Client: The target is an M18 family aminopeptidase from Pedobacter.

Target sequence: MENIIQQINQKYEGEINHIQKVGKVEISITLNRDVKTADFAQKLQDDLVKIIDELTIVKINIVDADGNLCDTFSSNQ

Starting minibinder sequence: SPLITPAELEEYVEMAQELLDQASKSTDPKDRKIYLDMAKDLVERVAARAASQMALDKAAEDPGEMRFLVLKMKLAVEAQ

Computed backbone of the complex, before any changes:
């Protein structure tokens, strides 16, 4: 889990406000205010296919700066 | 590697149990499907050691069968 969080934080530095572990296999990614959440969610889904060998199974929630849930998907989708 | 340590197997069982619990609590069909698909993936990773392919096919369509497979995985860990 922490390895996945670290990789995502490093890759998207400047776009992510914080990542919160909300369960054993679930994280919430809160984005900075100027980030378009749908574009980020699609970009992350595309990038996970390229780095899947390094990732465990995790459910990912994309949250905007106001706390609204904008998208949810798993690392194996 | 086809070899899974007892600690790794126990971790997969705990993850699958949490996913099934979250699925049972979810009122959103999209969230429930995501949790069940993740649990199925975990069970498939240990299938050669803990469950038959026929049991996995049933579990993919029935949460009760998935819980049964997770119980079988837990019993297999305790037998080691």
């Amino acid at each position: 889990m922490e390895n996945i969080i670290q990789q995502i934080n490093q890759k998207y530095e400047g776009e992510i406000n914080h990542i919160q572990k909300v369960g054993k296999v679930e994280i919430s990614i809160t984005l900075n205010r100027d980030v378009k959440t749908a574009d980020f969610a699609q970009k992350l889904q595309d990038d996970l296919v390229k780095i899947i060998d390094e990732l465990t199974i995790v459910k990912i929630n994309i949250v905007d700066a106001d706390g609204n849930l904008c998208d949810t998907f798993s690392s194996n989708q | 590697s086809p070899l899974i340590t007892p600690a790794e197997l126990e971790e997969y069982v705990e993850m699958a149990q949490e996913l099934l619990d979250q699925a049972s609590k979810s009122t959103d069909p999209k969230d429930r499907k995501i949790y069940l698909d993740m649990a199925k993936d975990l069970v498939e990773r240990v299938a050669a050691r803990a469950a038959s392919q026929m049991a996995l096919d049933k579990a993919a369509e029935d949460p009760g069968e998935m819980r049964f497979l997770v119980l079988k995985m837990k019993l297999a860990v305790e037998a080691q």

Consultant: Every structure and every change in binding discussed here is a computational prediction, not a measurement.

Client: What does p.Asp37Glu, in the binder's second helix, do?

Consultant: The modelled interface deteriorates. Asp37 only grazes the target's Asn76, and although glutamate keeps the charge and is just one carbon longer, the mutant cannot be placed reliably on the target. So faint a contact does not explain the result. The starting design remains the current lead.

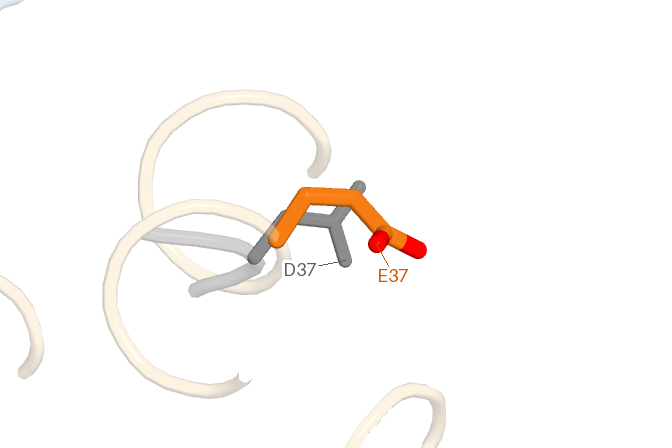
The site of p.Asp37Glu, with the old side chain gray and the new one orange; target residues, blue in close-ups, are too distant to appear here. These views use one predicted model apiece and draw its polar contacts as dashes; some don't hold up in repeat predictions, and the text doesn't count them.

Client: And p.Leu56Ser, further along that helix?

Consultant: The modelled interface improves greatly. Neither leucine nor serine has a lasting contact with the target, and the binder's Glu18 even loses its hydrogen bond to the backbone of target Lys24, so these contacts do not explain the gain. A small polar residue here may alter how the helices settle, but that is an inference. This mutant becomes the current lead.

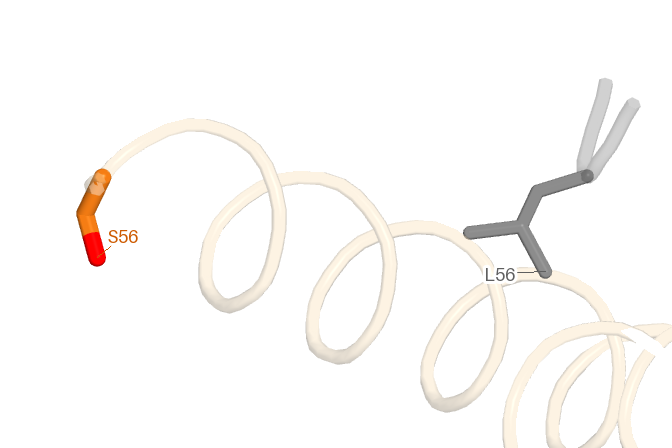
The p.Leu56Ser substitution, with the old binder laid onto the new pose and no target residue near enough to draw.

Client: With Ser56 in place, how does p.Tyr35Lys fare?

Consultant: It makes the modelled interface deteriorate. Tyr35, in the second helix, hydrogen bonds to the target's Glu26 and rests against its Lys59. Lysine still touches Lys59 but loses the hydrogen bond, and it probably suffers from bringing a positive charge beside another. The current lead keeps tyrosine.

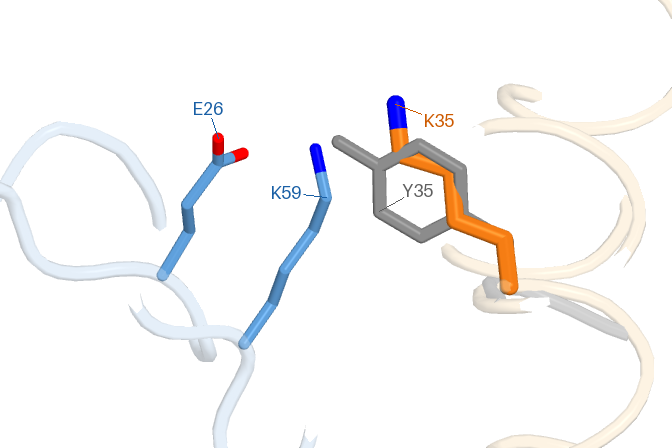
The p.Tyr35Lys substitution beside target Glu26 and Lys59.

Client: What about p.Val46Arg in the second helix?

Consultant: Here the modelled interface deteriorates sharply, so Val46 stays. Valine brushes the target's Leu55, whereas arginine finds no stable partner. Binder Tyr12 leaves target Leu55, binder Arg49 loses its salt bridge to target Glu54, and the backbone of binder Asp37 lets go of target Asn76. New contacts from the binder's Glu18, Tyr35 and Asp41 do not compensate. The long, charged side chain may unsettle this end of the interface.

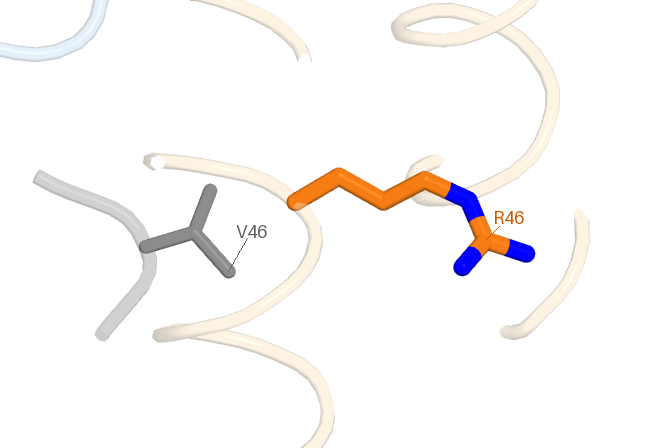
The p.Val46Arg substitution, with the old binder superimposed on the new pose and no target residue within drawing range.

Client: In the first helix, what happens with p.Glu18Arg?

Consultant: The modelled interface deteriorates severely. Glu18 lies against the target's Lys24, an acidic side chain next to a basic one, and with arginine no dependable binding arrangement emerges. Repulsion after the charge reversal is a plausible cause. Glu18 is retained.

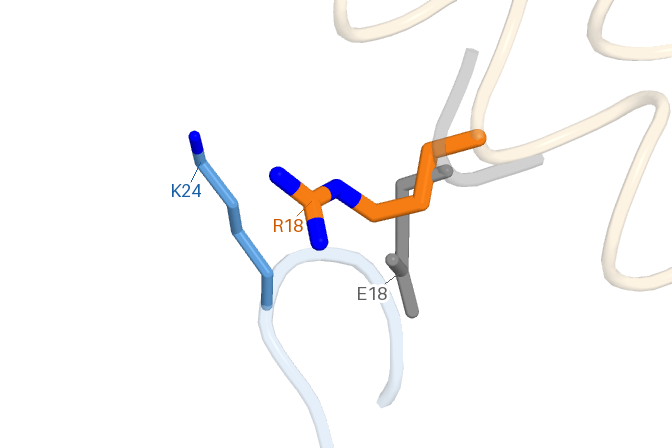
The p.Glu18Arg substitution with target Lys24.

Client: How about p.Arg45Gln, back in the second helix?

Consultant: There is a large deterioration in the modelled interface. Like arginine, glutamine hydrogen bonds to the backbone of target Glu54, and it also nestles against that residue and neighboring Leu55. Elsewhere, binder Glu18 gains contact with target Val25 while binder Met15 loses it. The salt bridge from binder Glu14 to target Lys24 also goes, as does the backbone bond from binder Asp37 to target Asn76. A closer local fit seems to come at the expense of distant contacts, and the current lead keeps Arg45.

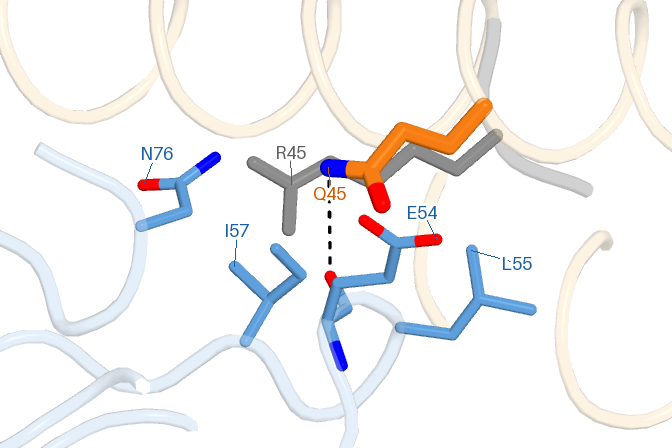
The p.Arg45Gln substitution among target Glu54, Leu55, Ile57 and Asn76.

Client: What does an aromatic ring do at position 37, with p.Asp37Tyr?

Consultant: The modelled interface deteriorates, and the substitution is dropped. In the current lead, Asp37 hydrogen bonds through its own backbone to target Asn76. Tyrosine instead bonds to the backbone of Asn76 and lies against it and target Gln77, while binder Val46 settles onto target Leu55. However, the binder's Glu14 loses its salt bridge and its Met15 leaves target Val25. Those first-helix losses may outweigh the gains.

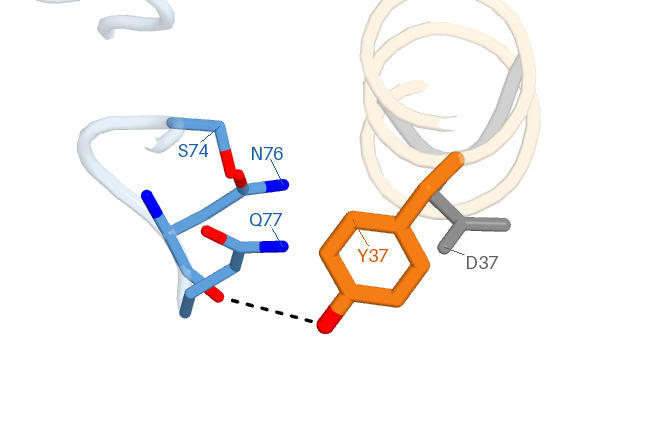
The p.Asp37Tyr substitution near target Ser74, Asn76 and Gln77.

Client: And p.Tyr12Trp in the first helix?

Consultant: With tryptophan, the modelled interface deteriorates. Either ring rests on the target's Leu55, but the mutant lacks the salt bridge from binder Glu14 to target Lys24 and the backbone bond from binder Asp37 to target Asn76. The larger ring may nudge the binder out of position. Tyr12 stays.

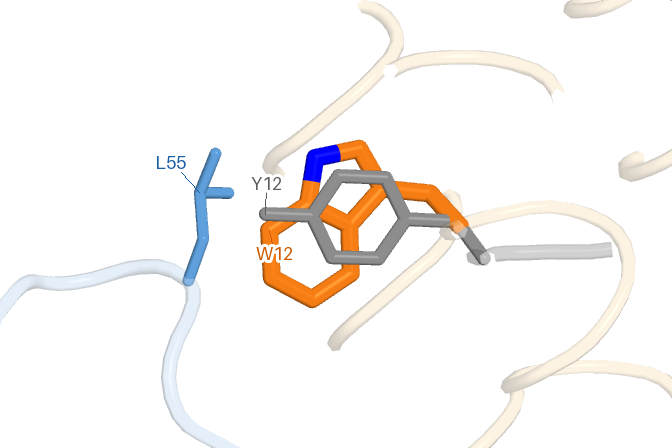
The p.Tyr12Trp substitution with target Leu55.

Client: What about p.Tyr12Asp at the same position?

Consultant: This mutant's modelled interface also deteriorates. Aspartate is short and charged, a poor partner for the target's hydrophobic Leu55, and it holds no consistent contact. Binder Arg45 now touches Leu55, but the binder loses the Arg49 salt bridge and the Asp37 backbone bond. Tyrosine appears to offer a suitable surface at a suitable size, and it remains in the current lead.

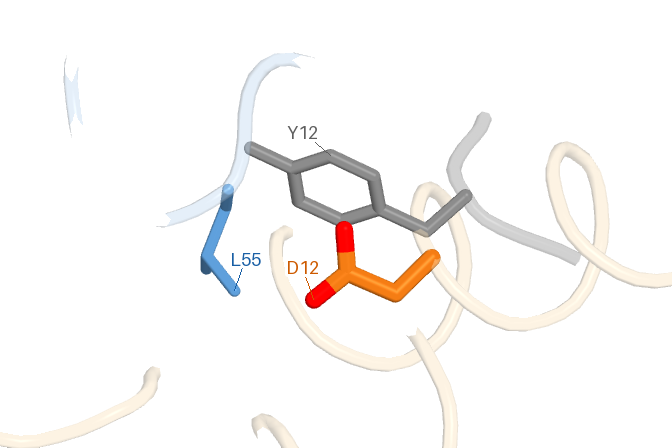
The p.Tyr12Asp substitution with target Leu55.

Client: How does p.Met38Gln, in the second helix, turn out?

Consultant: The modelled interface deteriorates markedly. Met38 sits at the center of the site, against the target's Ile57, Val58, Lys59 and Ser74. Glutamine is similar in length, but the mutant has no trustworthy placement on the target. Burying a polar amide on this partly hydrophobic patch is probably costly, and methionine stays.

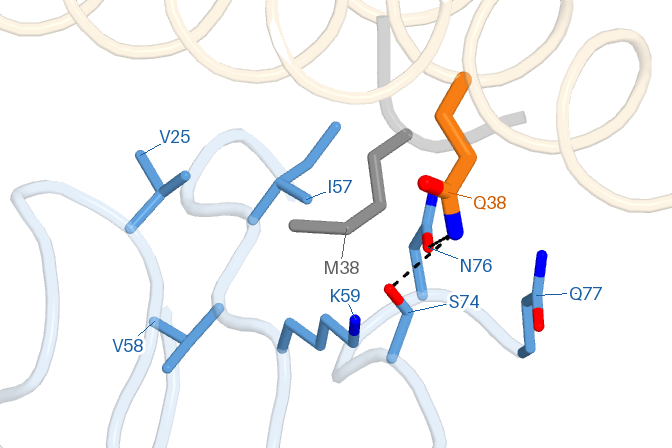
The p.Met38Gln substitution amid target residues including Ile57, Val58, Lys59 and Ser74.

Client: And a hydrophobic replacement, p.Met38Phe?

Consultant: Again the modelled interface deteriorates greatly. Methionine's fit against target Ile57 and its neighbors gives way to a complex that cannot be predicted with confidence. Being hydrophobic is apparently not enough: a rigid ring may not fit where a flexible chain does. The current lead is unchanged.

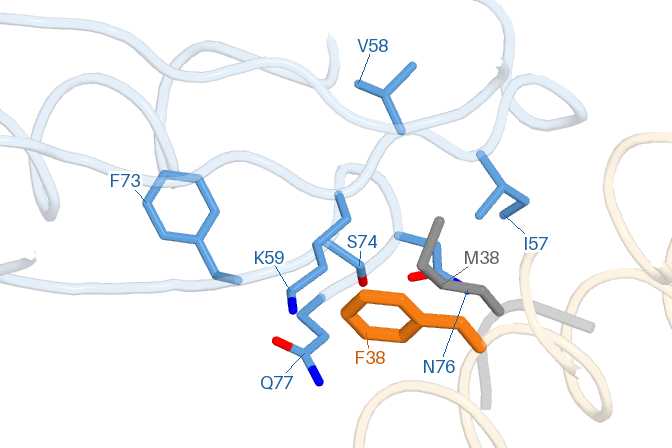
The p.Met38Phe substitution with target residues including Ile57, Lys59, Phe73 and Ser74.

Client: What does p.Asp37His do?

Consultant: It leads the modelled interface to deteriorate. The backbone bond to target Asn76 gives way to glancing contacts with the target's Ser74, Asn76 and Gln77, and binder Glu14 loses its salt bridge. Glutamate, tyrosine and histidine are all larger than aspartate, so size may matter here more than charge. Asp37 is kept.

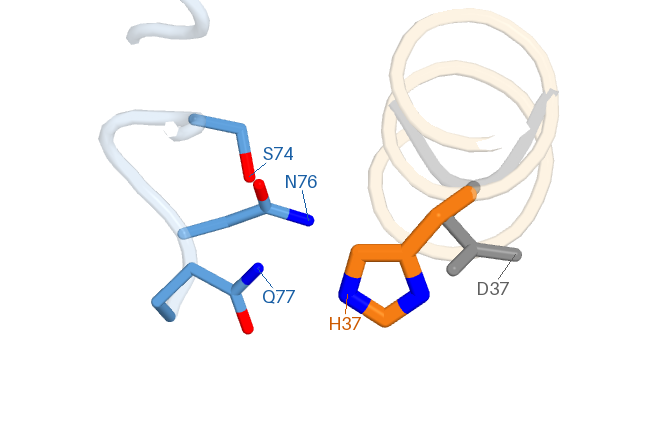
The p.Asp37His substitution near target Ser74, Asn76 and Gln77.

Client: How about p.Arg49Tyr in the second helix?

Consultant: The modelled interface is essentially unchanged. Arg49 lies against the target's Glu54 and Leu55 and forms a salt bridge with Glu54; tyrosine keeps only the Leu55 contact. Meanwhile, binder Met15 and Glu18 gain contacts with target Lys24, and binder Tyr35 settles against target Glu26, which may offset the loss. Without a clear gain, the current lead keeps arginine.

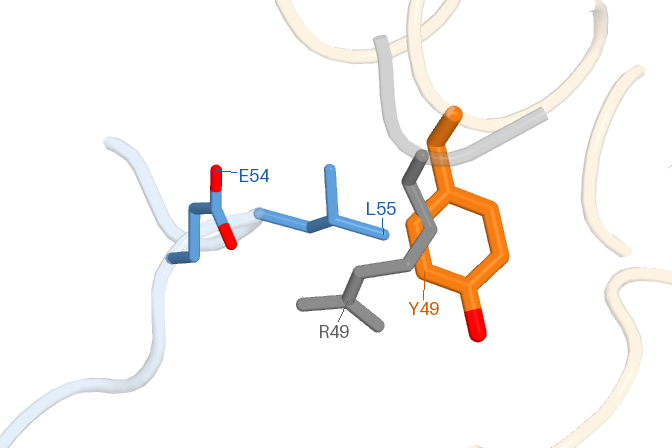
The p.Arg49Tyr substitution beside target Glu54 and Leu55.

Client: And p.Ile34Gln, earlier in that helix?

Consultant: The modelled interface holds about level. Isoleucine touches the target's Lys59 and Thr72, while glutamine touches only Lys59. Binder Tyr35 gains a hydrogen bond to that lysine and binder Met15 reaches target Lys24, but binder Asp37 loses its backbone bond. The changes seem to cancel, and Ile34 stays.

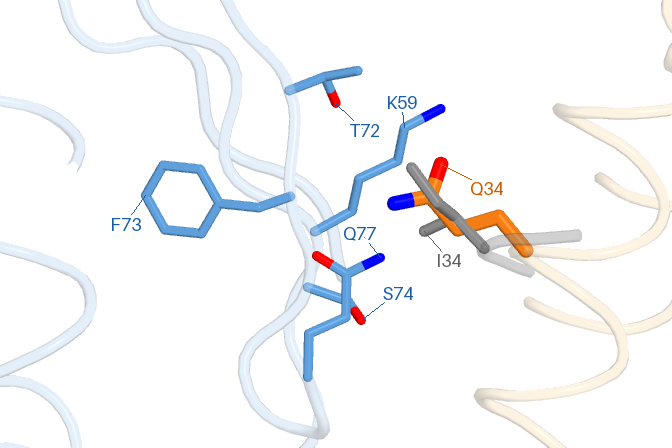
The p.Ile34Gln substitution with target residues including Lys59, Thr72 and Phe73.

Client: What happens with p.Asp41Ser, also in the second helix?

Consultant: It makes little difference to the modelled interface. Aspartate both touches and hydrogen bonds to target Asn76, and serine keeps the contact without the bond. That bond may contribute little, as is common when water can satisfy the same groups. The substitution is not carried forward.

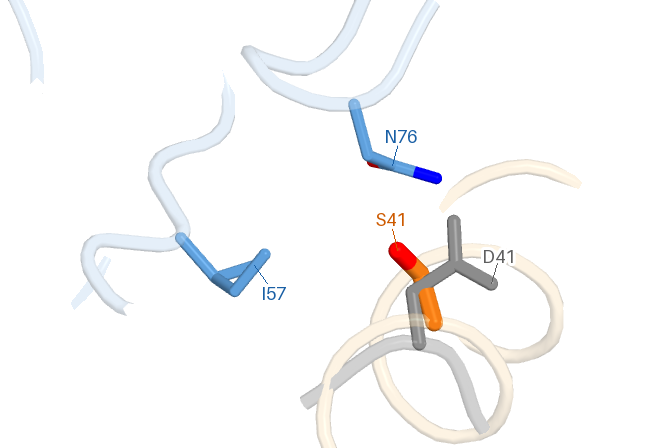
The p.Asp41Ser substitution near target Ile57 and Asn76.

Client: What about p.Met15Ile in the first helix?

Consultant: The modelled interface improves. Methionine rests on the target's Val25, whereas isoleucine only skims its Lys24, Val25 and Ile57, so the contacts do not account for the gain. A shorter, less flexible hydrophobic side chain may simply be easier to accommodate. The current lead now carries Ile15 along with Ser56.

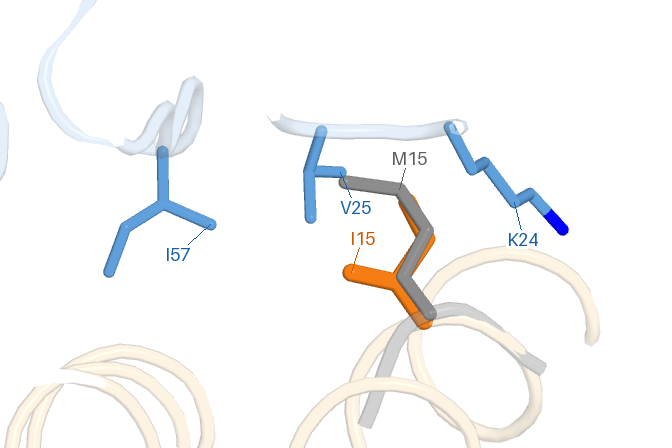
The p.Met15Ile substitution with target Lys24, Val25 and Ile57.

Client: How does p.Met38Phe behave once Ile15 is present?

Consultant: The modelled interface deteriorates steeply, as before. Met38 still lies against the target's Ile57, Val58, Lys59 and Ser74, and phenylalanine again leaves the binder without a reliable placement. Ile15 does not appear to make room for the ring, so the mutant is set aside.

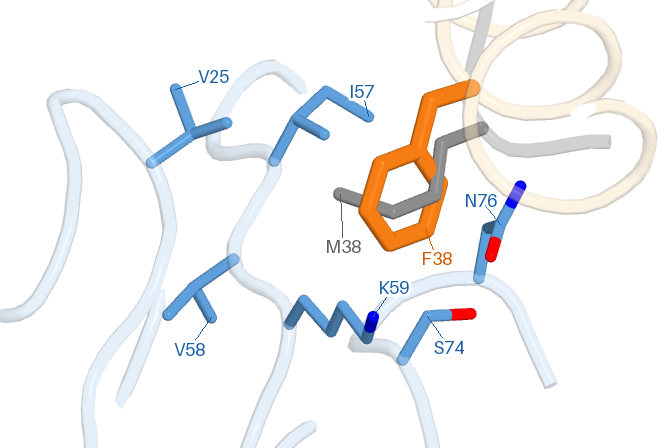
The p.Met38Phe substitution in the Ile15 binder, with target residues including Val25, Ile57, Val58 and Lys59.

Client: And a small side chain there, p.Met38Ala?

Consultant: The modelled interface deteriorates, though less drastically. Alanine gives up methionine's packing and makes a backbone hydrogen bond to target Asn76. The binder's Ile15 and Glu18 gain contact with target Val25, and its Leu19 with target Ile57, while its Asp37 and Arg45 lose their hydrogen bonds. The interface seems to adjust to a gap more readily than to an amide or a ring. Met38 remains.

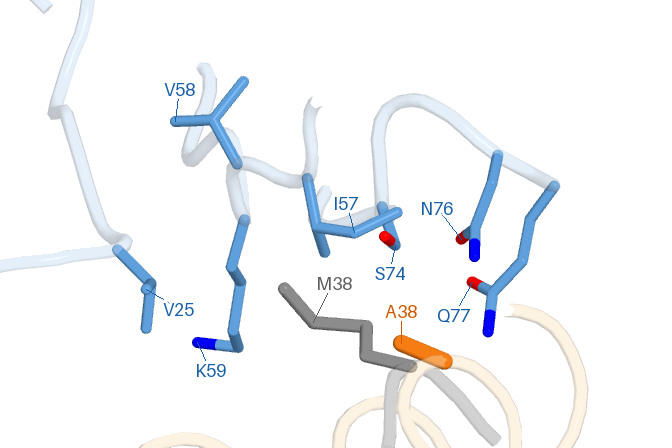
The p.Met38Ala substitution with target residues including Val25, Ile57, Lys59 and Asn76.

Client: What does p.Gln22Lys do in the first helix?

Consultant: With lysine, the modelled interface improves. Gln22 has no persistent partner, but Lys22 forms a salt bridge with target Glu26 and a hydrogen bond to the backbone of target Val22. Binder Ile15 now sits against the target's Lys24 and Val25, and binder Glu18 regains its bond to the Lys24 backbone. Lysine's reach and positive charge probably help anchor this helix. The mutant becomes the current lead.

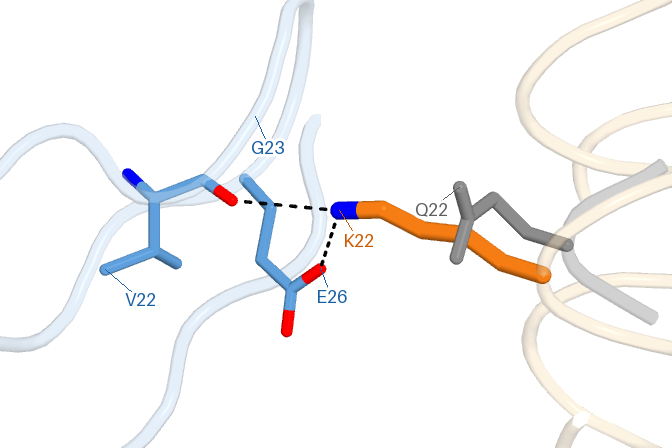
The p.Gln22Lys substitution beside target Val22, Gly23 and Glu26.

Client: Which design is best overall?

Consultant: The one combining p.Met15Ile, p.Gln22Lys and p.Leu56Ser. Its modelled interface is greatly improved over the start and is predicted with confidence.

Final sequence: SPLITPAELEEYVEIAQELLDKASKSTDPKDRKIYLDMAKDLVERVAARAASQMASDKAAEDPGEMRFLVLKMKLAVEAQ

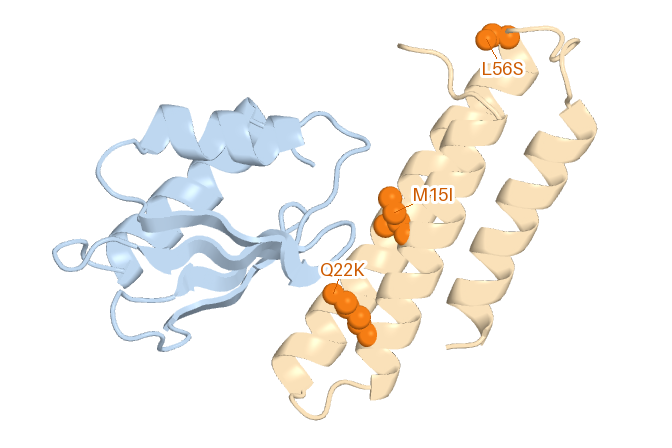
The whole final complex, with the target pale blue, the binder pale orange and the side chains that differ from the start as orange spheres.

Client: So what does this target want from a binder?

Consultant: The predictions favor a hydrophobic center with carefully sized side chains. The binder's flexible Met38 lies against target Ile57, Val58, Lys59 and Ser74. Binder Leu42 also covers Ile57, while binder Ile15 and Leu19 cover target Val25.

Around that center, they favor complementary charges: acidic binder Glu14 and Glu18 by target Lys24, binder Asp31 by target Lys59, and basic binder Lys22 and Lys30 by target Glu26 and Asp71, respectively. The binder's Tyr35 hydrogen bonds to target Glu26, its Arg45 to the backbone of target Glu54, and its Tyr12 rests on target Leu55. Serine is favored over leucine at binder position 56, for reasons the contacts leave open, and positions 34, 41 and 49 each tolerate the replacement tried.

On the binder, the predictions disfavor glutamine, phenylalanine or alanine at 38, arginine at 18 or 46, glutamine at 45, lysine at 35, larger residues at 37, and tryptophan or aspartate at 12. They favor new contacts that, like those of Lys22, leave the rest of the interface intact.